# Fitting a minibinder to a barstar-domain protein

A surface that mixes oily and charged side chains poses an awkward chemical problem. A binder gains by shielding the oily groups from water, but pays for any charge it buries without a partner. Here that surface belongs to a barstar (barnase inhibitor) domain-containing protein from Planctomycetia, and the binder is an 84-residue minibinder.

Target sequence: MGVAVFIVAEPSDRHFDLDVSGKALARSRLDSRKPGNGLRALDEFFSTSPDEAAAAYSDFLDEAPPPEGGFPPERWFAAADGLATVRALLAYLAANPTDTRNTQAVLDDLHDFERILTALDAAGVRWHLDIDY

Starting binder: MKIYKAMIFWRPKGSSDLKLKIVILPNPENEEEIAEEVKEVLEDDGVSVDDIKFVERGDDDGYHYKVESEDVDVAVLVEILEED

This is the structural model for those sequences.
């Protein structure tokens, strides 16, 4: 079991096959790469629940006052926004195949994300990125 | 390869509006490089940081960084997810 990035879909009564694990992508430094044209970097899609944020905060910030409005809500993004970033990264790697180690595995991860986000977009289902470890 | 996760909580001083940024930091060379990458992430979001210093390694493979800023309150929690 190793570190991977994966897709979380906003709850709905639709079922999606989200069983894809971005292990090469997590190791590639592409998640922080800004693709240009005002597009978010992939890591701008990370989110977590307020309960998990509160747990992390309490471990390290005893001296800071708790926020009056609570912790930030879990953020859900349009799948189309994620698709734009993923496609820009695919184009970047096609033009720059030596800029990552294990480029084919990274491409495979990005293609898996593209397929999932395409299905979510067609269904109008929102998403965020998460880390499995 | 080492893989780290940074959770960066920040808000403008005087604000109740806490924000959260999560990043993966693959293969940093040392604690100073982690601090520099965190500073770059904050500055990319428009947060001005005077200094970030490593303080100690915590009990659960976590890192504590002291952040100095005149404009914002910042807390940085760095977790080691993978060491090899």
């Amino acid at each position: 079991m190793g570190v991977a990035v994966f897709i979380v879909a906003e709850p709905s009564d639709r079922h999606f096959d989200l069983d894809v694990s971005g292990k090469a992508l997590a190791r590639s430094r592409l998640d922080s790469r800004k693709p240009g044209n005002g597009l978010r970097a992939l890591d701008e899609f990370f989110s977590t629940s307020p309960d998990e944020a509160a747990a992390a905060y309490s471990d390290f910030l005893d001296e800071a006052p708790p926020p009056e409005g609570g912790f930030p809500p879990e953020r859900w993004f349009a799948a189309a926004d994620g698709l734009a970033t993923v496609r820009a990264l695919l184009a970047y790697l096609a033009a720059n195949p030596t800029d990552t180690r294990n480029t084919q595995a990274v491409l495979d991860d990005l293609h898996d994300f593209e397929r999932i986000l395409t299905a979510l977009d067609a269904a109008g289902v929102r998403w965020h990125l998460d880390i499995d470890y | 390869m080492k893989i780290y996760k940074a959770m960066i909580f920040w808000r403008p001083k005087g604000s109740s509006d806490l924000k959260l940024k999560i990043v993966i930091l693959p293969n940093p060379e040392n604690e100073e490089e982690i601090a520099e990458e965190v500073k770059e992430v904050l500055e990319d979001d428009g947060v001005s940081v005077d200094d970030i210093k490593f303080v100690e390694r915590g009990d659960d493979d976590g890192y504590h960084y002291k952040v100095e800023s005149e404009d914002v309150d910042v807390a940085v929690l760095v977790e080691i997810l993978e060491e090899d």

All structures and outcomes here are computed by a predictive model, not measured in an assay. Each variant is built from and compared with the template, the best design so far. Substitutions always refer to the binder.

## 1. M7I, E37D and L77D

Would M7I, E37D and L77D together help or hurt the interaction? Hurt, the model predicts.

On the binder's first strand, Ile7 only grazes target Ala56, which Met7 covered. In the helix, the shorter Asp37 loses the salt bridge to target Arg29. On the fifth strand, Asp77 gives up target Phe60 and brings a negative charge near target Asp59. Any of these could contribute, and the starting design remains the template.

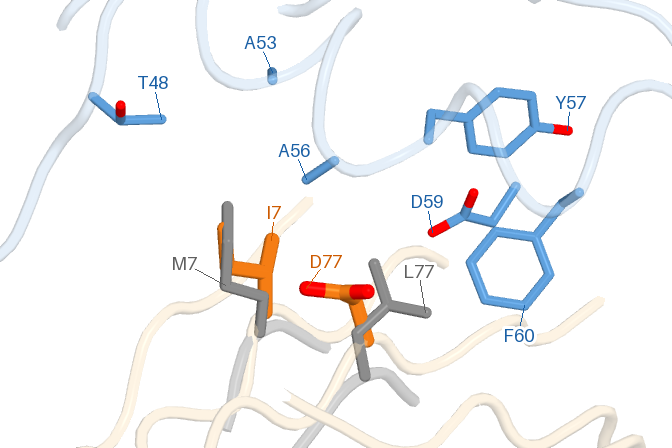
L77D and M7I near target Ala56, Asp59 and Phe60, with old side chains gray, new ones orange and target residues blue. The close-ups each come from a single predicted structure, whose polar contacts are dashed; only those that persist from model to model count as bonds in the text.

## 2. A75H

If the binder carried A75H, would its binding get stronger? No, predicted binding stays about the same.

Ala75, on the fifth strand, has no lasting contact, whereas histidine reaches target Phe60 and Ala64. Burying a polar ring may cost about what the added contact repays. The substitution is not kept.

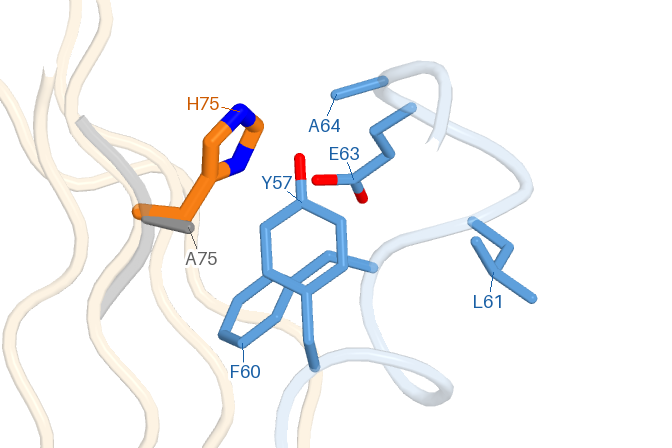
A75H beside target Phe60, Glu63 and Ala64.

## 3. I3V

Does I3V weaken or strengthen the binder's grip? It is predicted to weaken it.

Ile3, on the first strand, lies against target Val3 and Arg27. Valine, one carbon smaller, reaches only target Val3, and binder Met1 also loses Arg27. That extra carbon probably helps cover the arginine's hydrocarbon stem, and Ile3 stays.

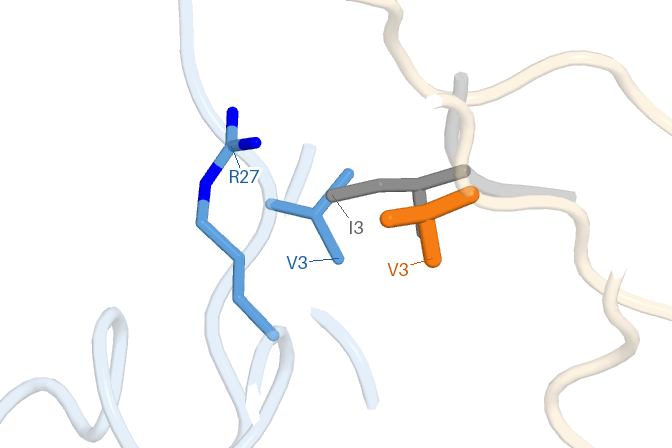
I3V beside target Val3 and Arg27.

## 4. K5A

Would the K5A variant bind better or worse than the template? Worse, by prediction.

Alanine still meets target Ile131, as lysine did, but binder Glu79 loses its hydrogen bond to target Tyr133. Lys5 may hold that glutamate in position from the neighboring strand, and it is retained.

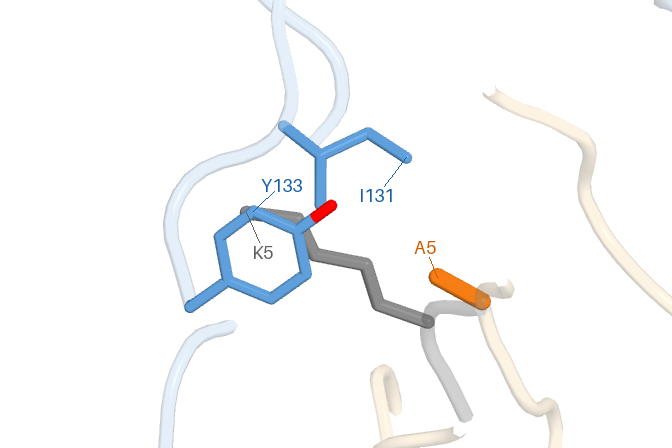
K5A with target Ile131 and Tyr133.

## 5. R11T, I22T and L81H

Does the variant with R11T, I22T and L81H hold on more tightly? Seemingly not; its predicted grip loosens greatly.

On the second strand, Ile22 rests against target Phe46, Ser47 and Thr48, while Thr22 offers only a hydrogen bond to Thr48. His81 puts a polar ring where leucine met target Val3 and Tyr133, and Thr11 loses the arginine's faint contacts. Lost hydrophobic burial is a likely cause, though no substitution is isolated. None is kept.

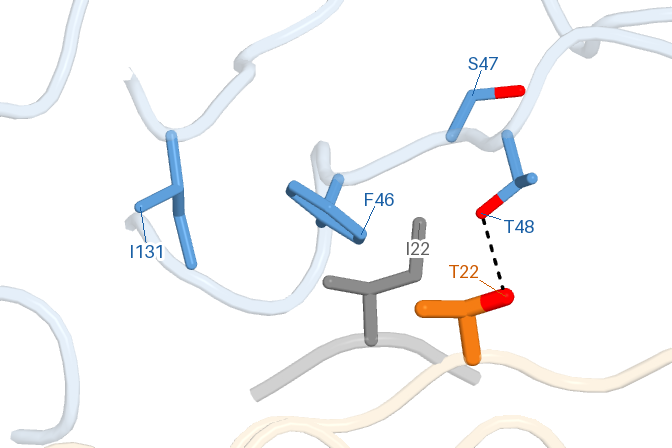
I22T among target Phe46, Ser47, Thr48 and Ile131.

## 6. L18I, D44S and E82R

Is binding lower or higher after L18I, D44S and E82R? Much lower, as modelled.

Loop residue Ile18 keeps target Pro67 and Phe71 and adds Tyr57, but Ser44 loses target Lys34. Arg82 forfeits both the salt bridge to target Arg27 and the hydrogen bond to the backbone of target Val3. This charge reversal is a plausible culprit, though it is not tested alone. The template stands.

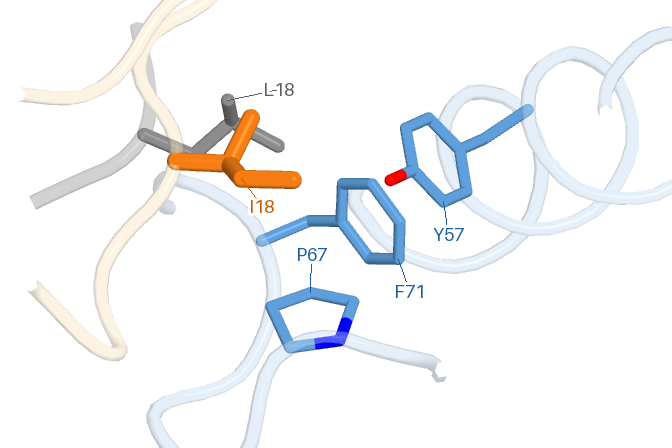
L18I with target Tyr57, Pro67 and Phe71.

## 7. M1L, K5P and R11M

Would M1L, K5P and R11M help or hurt the interaction? They are predicted to hurt it severely.

The model cannot place this variant reliably, so its contacts are unknown. In the template, Met1 meets target Arg27 and Lys5 meets target Ile131. Proline lacks a backbone NH for strand pairing and might disrupt the sheet at position 5. All three are discarded.

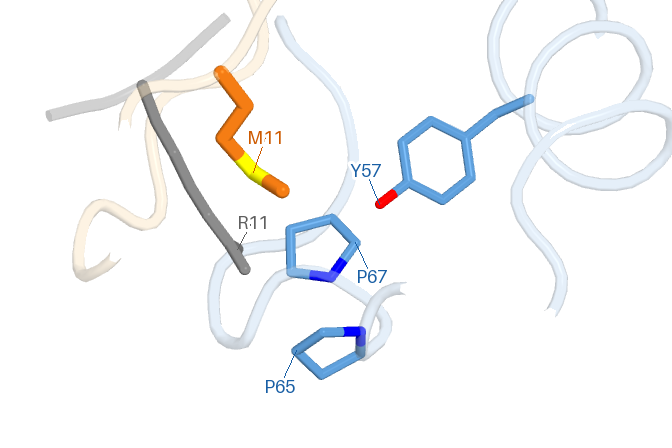
R11M near target Tyr57, Pro65 and Pro67, with the variant laid onto the template's pose.

## 8. F9M, S16A and P26D

With F9M, S16A and P26D, would binding get stronger? No, it is expected to weaken sharply instead.

Phe9, on the first strand, sits among target Ala53, Tyr57 and Phe71; methionine retains only Tyr57. Asp26 gains a salt bridge to target Arg29 but loses the backbone hydrogen bond to it, while Ala16 remains peripheral. The new ion pair seemingly cannot cover these losses, and the variant is dropped.

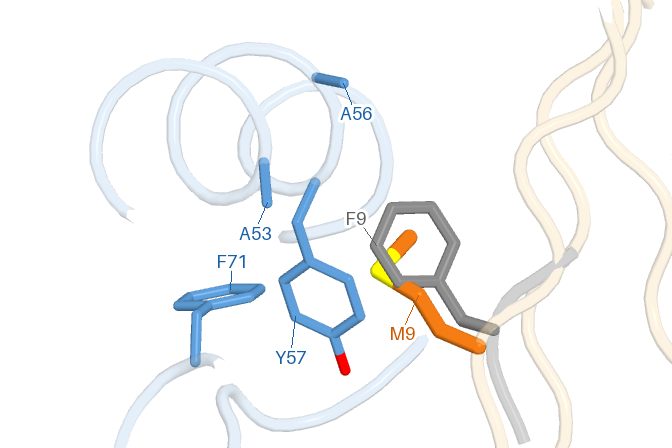
F9M among target Ala53, Ala56, Tyr57 and Phe71.

## 9. I3L, K5D and V23I

Do I3L, K5D and V23I weaken or strengthen the grip? They weaken it greatly, according to the prediction.

The contacts do not explain this. Leu3 adds target Ala26, Asp5 hydrogen-bonds to target Tyr133, and binder Asp44 gains a salt bridge to target Lys34; position 23 still just brushes target Asp43. An acid beside binder Glu79 may be costly, but that is conjecture. The template is unchanged.

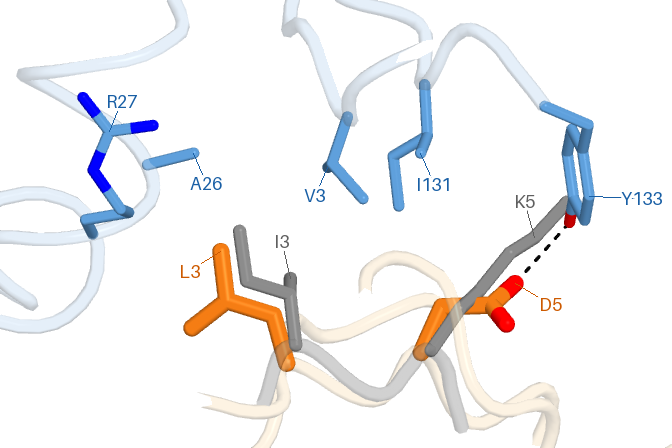
I3L and K5D with target Val3, Ala26, Arg27, Ile131 and Tyr133.

## 10. D44W

Would the D44W variant bind better or worse than the template? The computed answer is worse.

Tryptophan touches target Lys34 from the binder's helix, as aspartate did, but offers no complementary charge. Binder Ile3 also loses target Arg27. An acid probably suits the lysine better, so Asp44 stays.

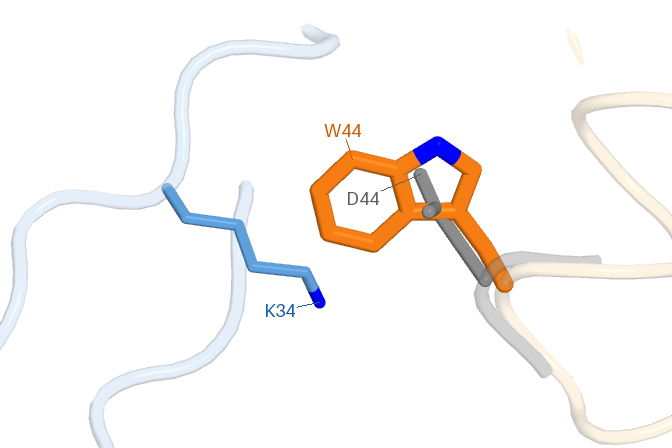
D44W beside target Lys34.

## 11. K5E, F9Y and Y63F

Does the variant with K5E, F9Y and Y63F hold on more tightly? Seemingly not; the predicted grip is far looser.

No dependable arrangement of the complex emerges. Glu5 reverses a charge near target Ile131, Tyr9 adds a hydroxyl to a ring that sat in a largely hydrophobic patch, and Phe63 removes one from a residue skimming target Phe60. Their effects cannot be separated, and none is adopted.

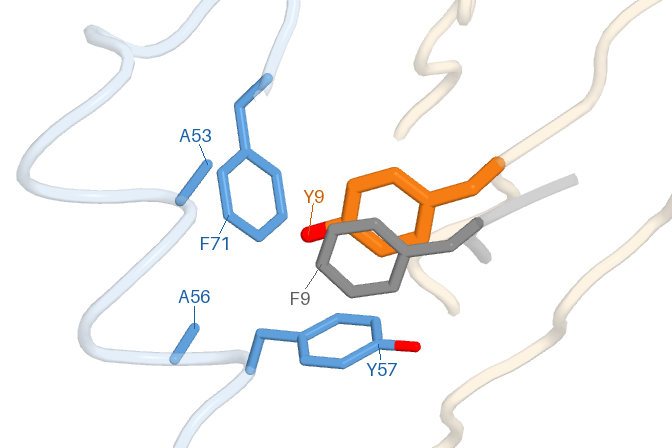
F9Y near target Ala53, Ala56, Tyr57 and Phe71.

## 12. S16T, P26V and E36R

Is binding lower or higher after S16T, P26V and E36R? Higher, the model predicts.

Thr16 settles against target Glu68, which serine only brushed. Val26 preserves proline's side-chain contact and backbone hydrogen bond with target Arg29, and its branched shape suits a strand. Position 36 makes no lasting contact before or after, while binder Leu81 gains target Ile131. The credit is shared, and this variant becomes the template.

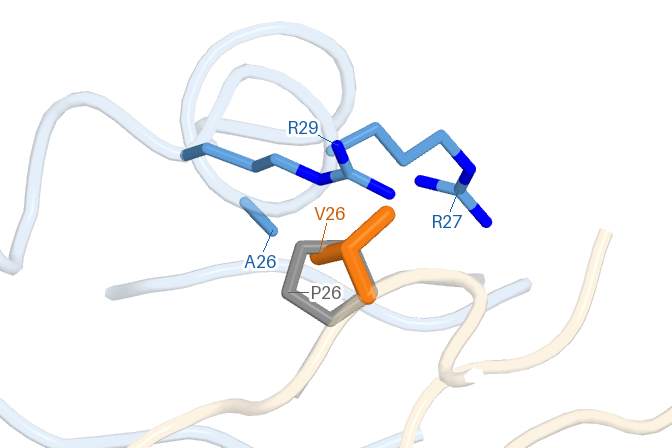
P26V beside target Ala26, Arg27 and Arg29.

## 13. I3W, R11I and I24H

Would I3W, R11I and I24H help or hurt the interaction? Hurt, and by a wide predicted margin.

Trp3 adds target Ala26, and Ile11 stays marginal. On the second strand, His24 hydrogen-bonds to target Asp31 but leaves Phe46. The binder shifts, losing Phe9's contact with target Phe71 and Val26's hydrogen bond to target Arg29. The larger rings may push it out of register, and the variant is set aside.

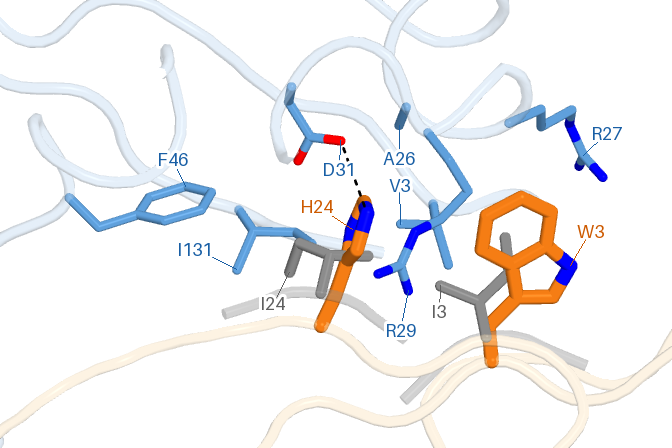
I24H and I3W with target Val3, Ala26, Arg27, Arg29, Asp31, Phe46 and Ile131.

## 14. F9Y, K21Y and I24Y

If the binder carried F9Y, K21Y and I24Y, would binding get stronger? No, the prediction is for much weaker binding.

The model finds no trustworthy placement. Tyrosine may crowd the space Ile24 fills against target Phe46 and Ile131, whereas Lys21 only grazed target Glu44. Both variants containing F9Y lack a reliable placement, which is suggestive but does not isolate it. The template stays.

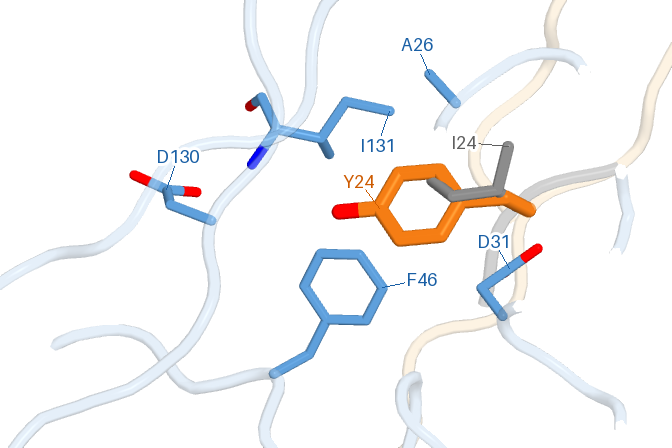
I24Y near target Ala26, Asp31, Phe46 and Ile131, with the variant laid onto the template's pose.

## 15. E82Y

Does E82Y weaken or strengthen the grip? It weakens the predicted grip greatly.

Glu82, on the fifth strand, forms a salt bridge with target Arg27. Tyrosine cannot, and merely skims target Met1 and Val3. Together with the earlier variant containing E82R, this single substitution suggests that the ion pair is an anchor. Glu82 is retained.

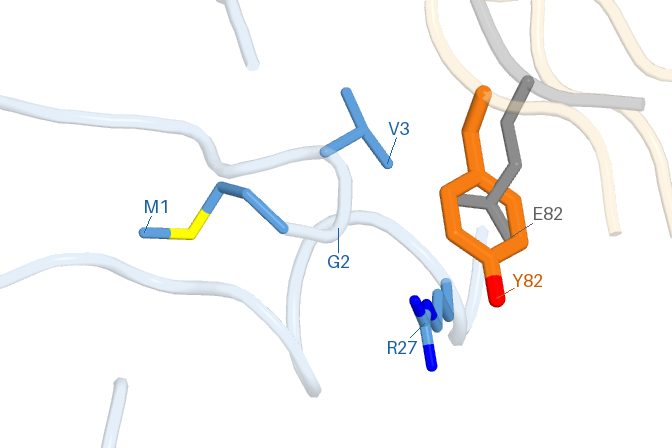
E82Y with target Met1, Gly2, Val3 and Arg27.

## 16. E79W

Would the E79W variant bind better or worse than the template? Neither; it is predicted to bind about the same.

In this template, Glu79 has only a faint contact with target Tyr133, and tryptophan lies against target Phe60 instead. Binder Leu77 gains target Ala56 and Glu82 regains its hydrogen bond to the target backbone, while Leu81 loses target Ile131. These changes may cancel, and E79W is not kept.

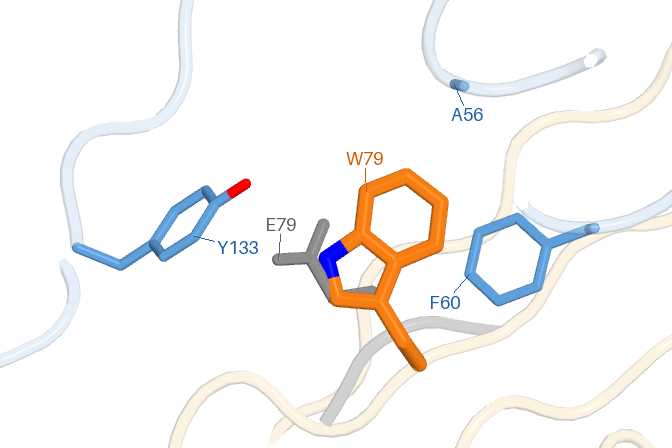
E79W among target Ala56, Phe60 and Tyr133.

## 17. G62L

Does the G62L variant hold on more tightly? Seemingly yes, with a large predicted gain.

Gly62, on the fourth strand, makes no lasting contact, and leucine only brushes target Asp59. Binder Leu77 gains target Ala56, while Leu81 loses target Ile131. These contacts hardly explain so large an effect; replacing a flexible glycine may steady the sheet that presents the binding residues. This variant becomes the template.

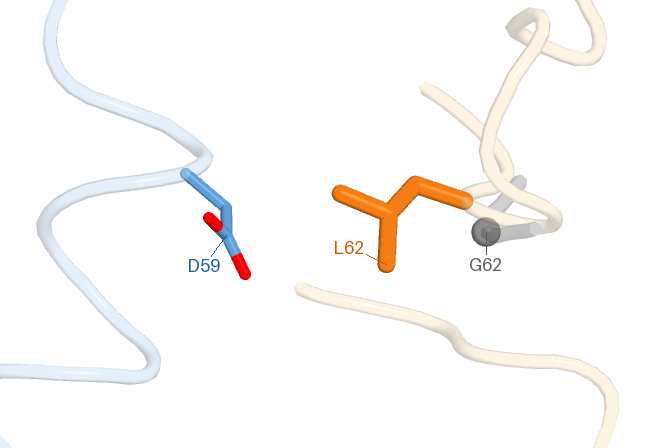
G62L near target Asp59.

## 18. A75H

Is binding lower or higher after A75H on this template? Much lower, by prediction.

Ala75 grazes target Tyr57, while histidine presses against target Phe60 and Glu63. Binder Phe9 and Leu18 gain contacts, but Glu79 loses its packing against target Tyr133. The same substitution was neutral on the starting design, so this template may have less freedom to accommodate the ring. Ala75 stays.

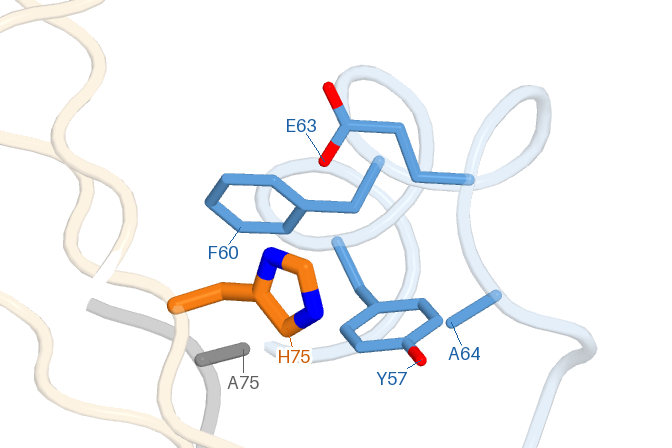
A75H with target Tyr57, Phe60, Glu63 and Ala64.

## 19. I24L, N27D and G58K

Would I24L, N27D and G58K help or hurt the interaction? Neither, really, in the model's estimate.

Leu24 preserves contact with target Phe46 and Ile131 and adds Ala26. Asp27 and Lys58 only graze target Arg29 and Asp62, respectively, so their complementary charges probably add little. Binder Leu77 trades target Ala56 for Tyr57. The template is retained.

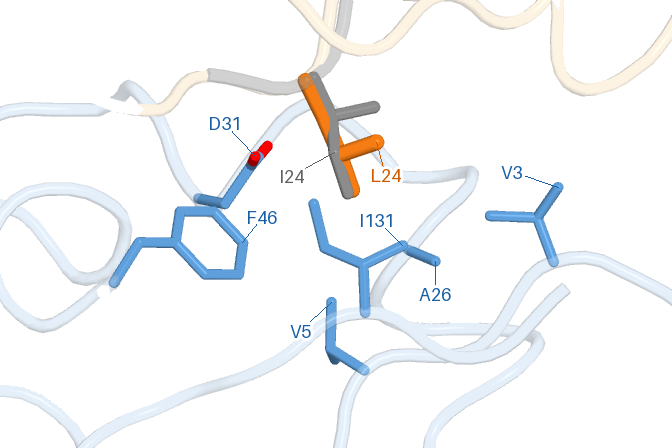
I24L among target Ala26, Asp31, Phe46 and Ile131.

## What this target wants from a binder

The best design is variant 17, carrying S16T, P26V, E36R and G62L. Its interface is modelled with confidence, and it is predicted to bind far better than the starting design.

Final binder: MKIYKAMIFWRPKGSTDLKLKIVILVNPENEEEIAREVKEVLEDDGVSVDDIKFVERGDDDLYHYKVESEDVDVAVLVEILEED

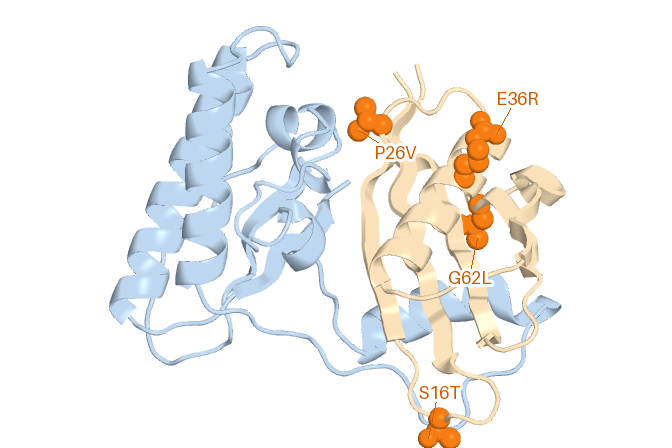
The whole final complex, with the target pale blue, the binder pale orange and side chains that differ from the start as orange spheres.

The predictions favor a sheet bearing well-fitted hydrophobic side chains. Binder Ile3 covers target Val3 and Arg27, while Ile22 and Ile24 flank target Phe46, with leucine apparently tolerated at 24. Binder Phe9 and Leu18 meet target Phe71, Met7 and Leu77 meet target Ala56, and Leu81 lies against target Tyr133.

Among polar residues, they favor binder Glu82 opposite target Arg27, Lys5 near target Ile131, and Asp44 over tryptophan near target Lys34. They also favor leucine over glycine at 62 and, as a group, Thr16, Val26 and Arg36, with Val26 keeping the backbone hydrogen bond to target Arg29.

The predictions argue against shortening Ile3 or Lys5, removing the acid at 82, or placing histidine at 75 in the final design. Less certainly, since these changes come in combinations, they disfavor polar replacements for Phe9, Ile22, Ile24, Leu77 and Leu81. Extra contacts alone are a poor guide to predicted binding on this surface.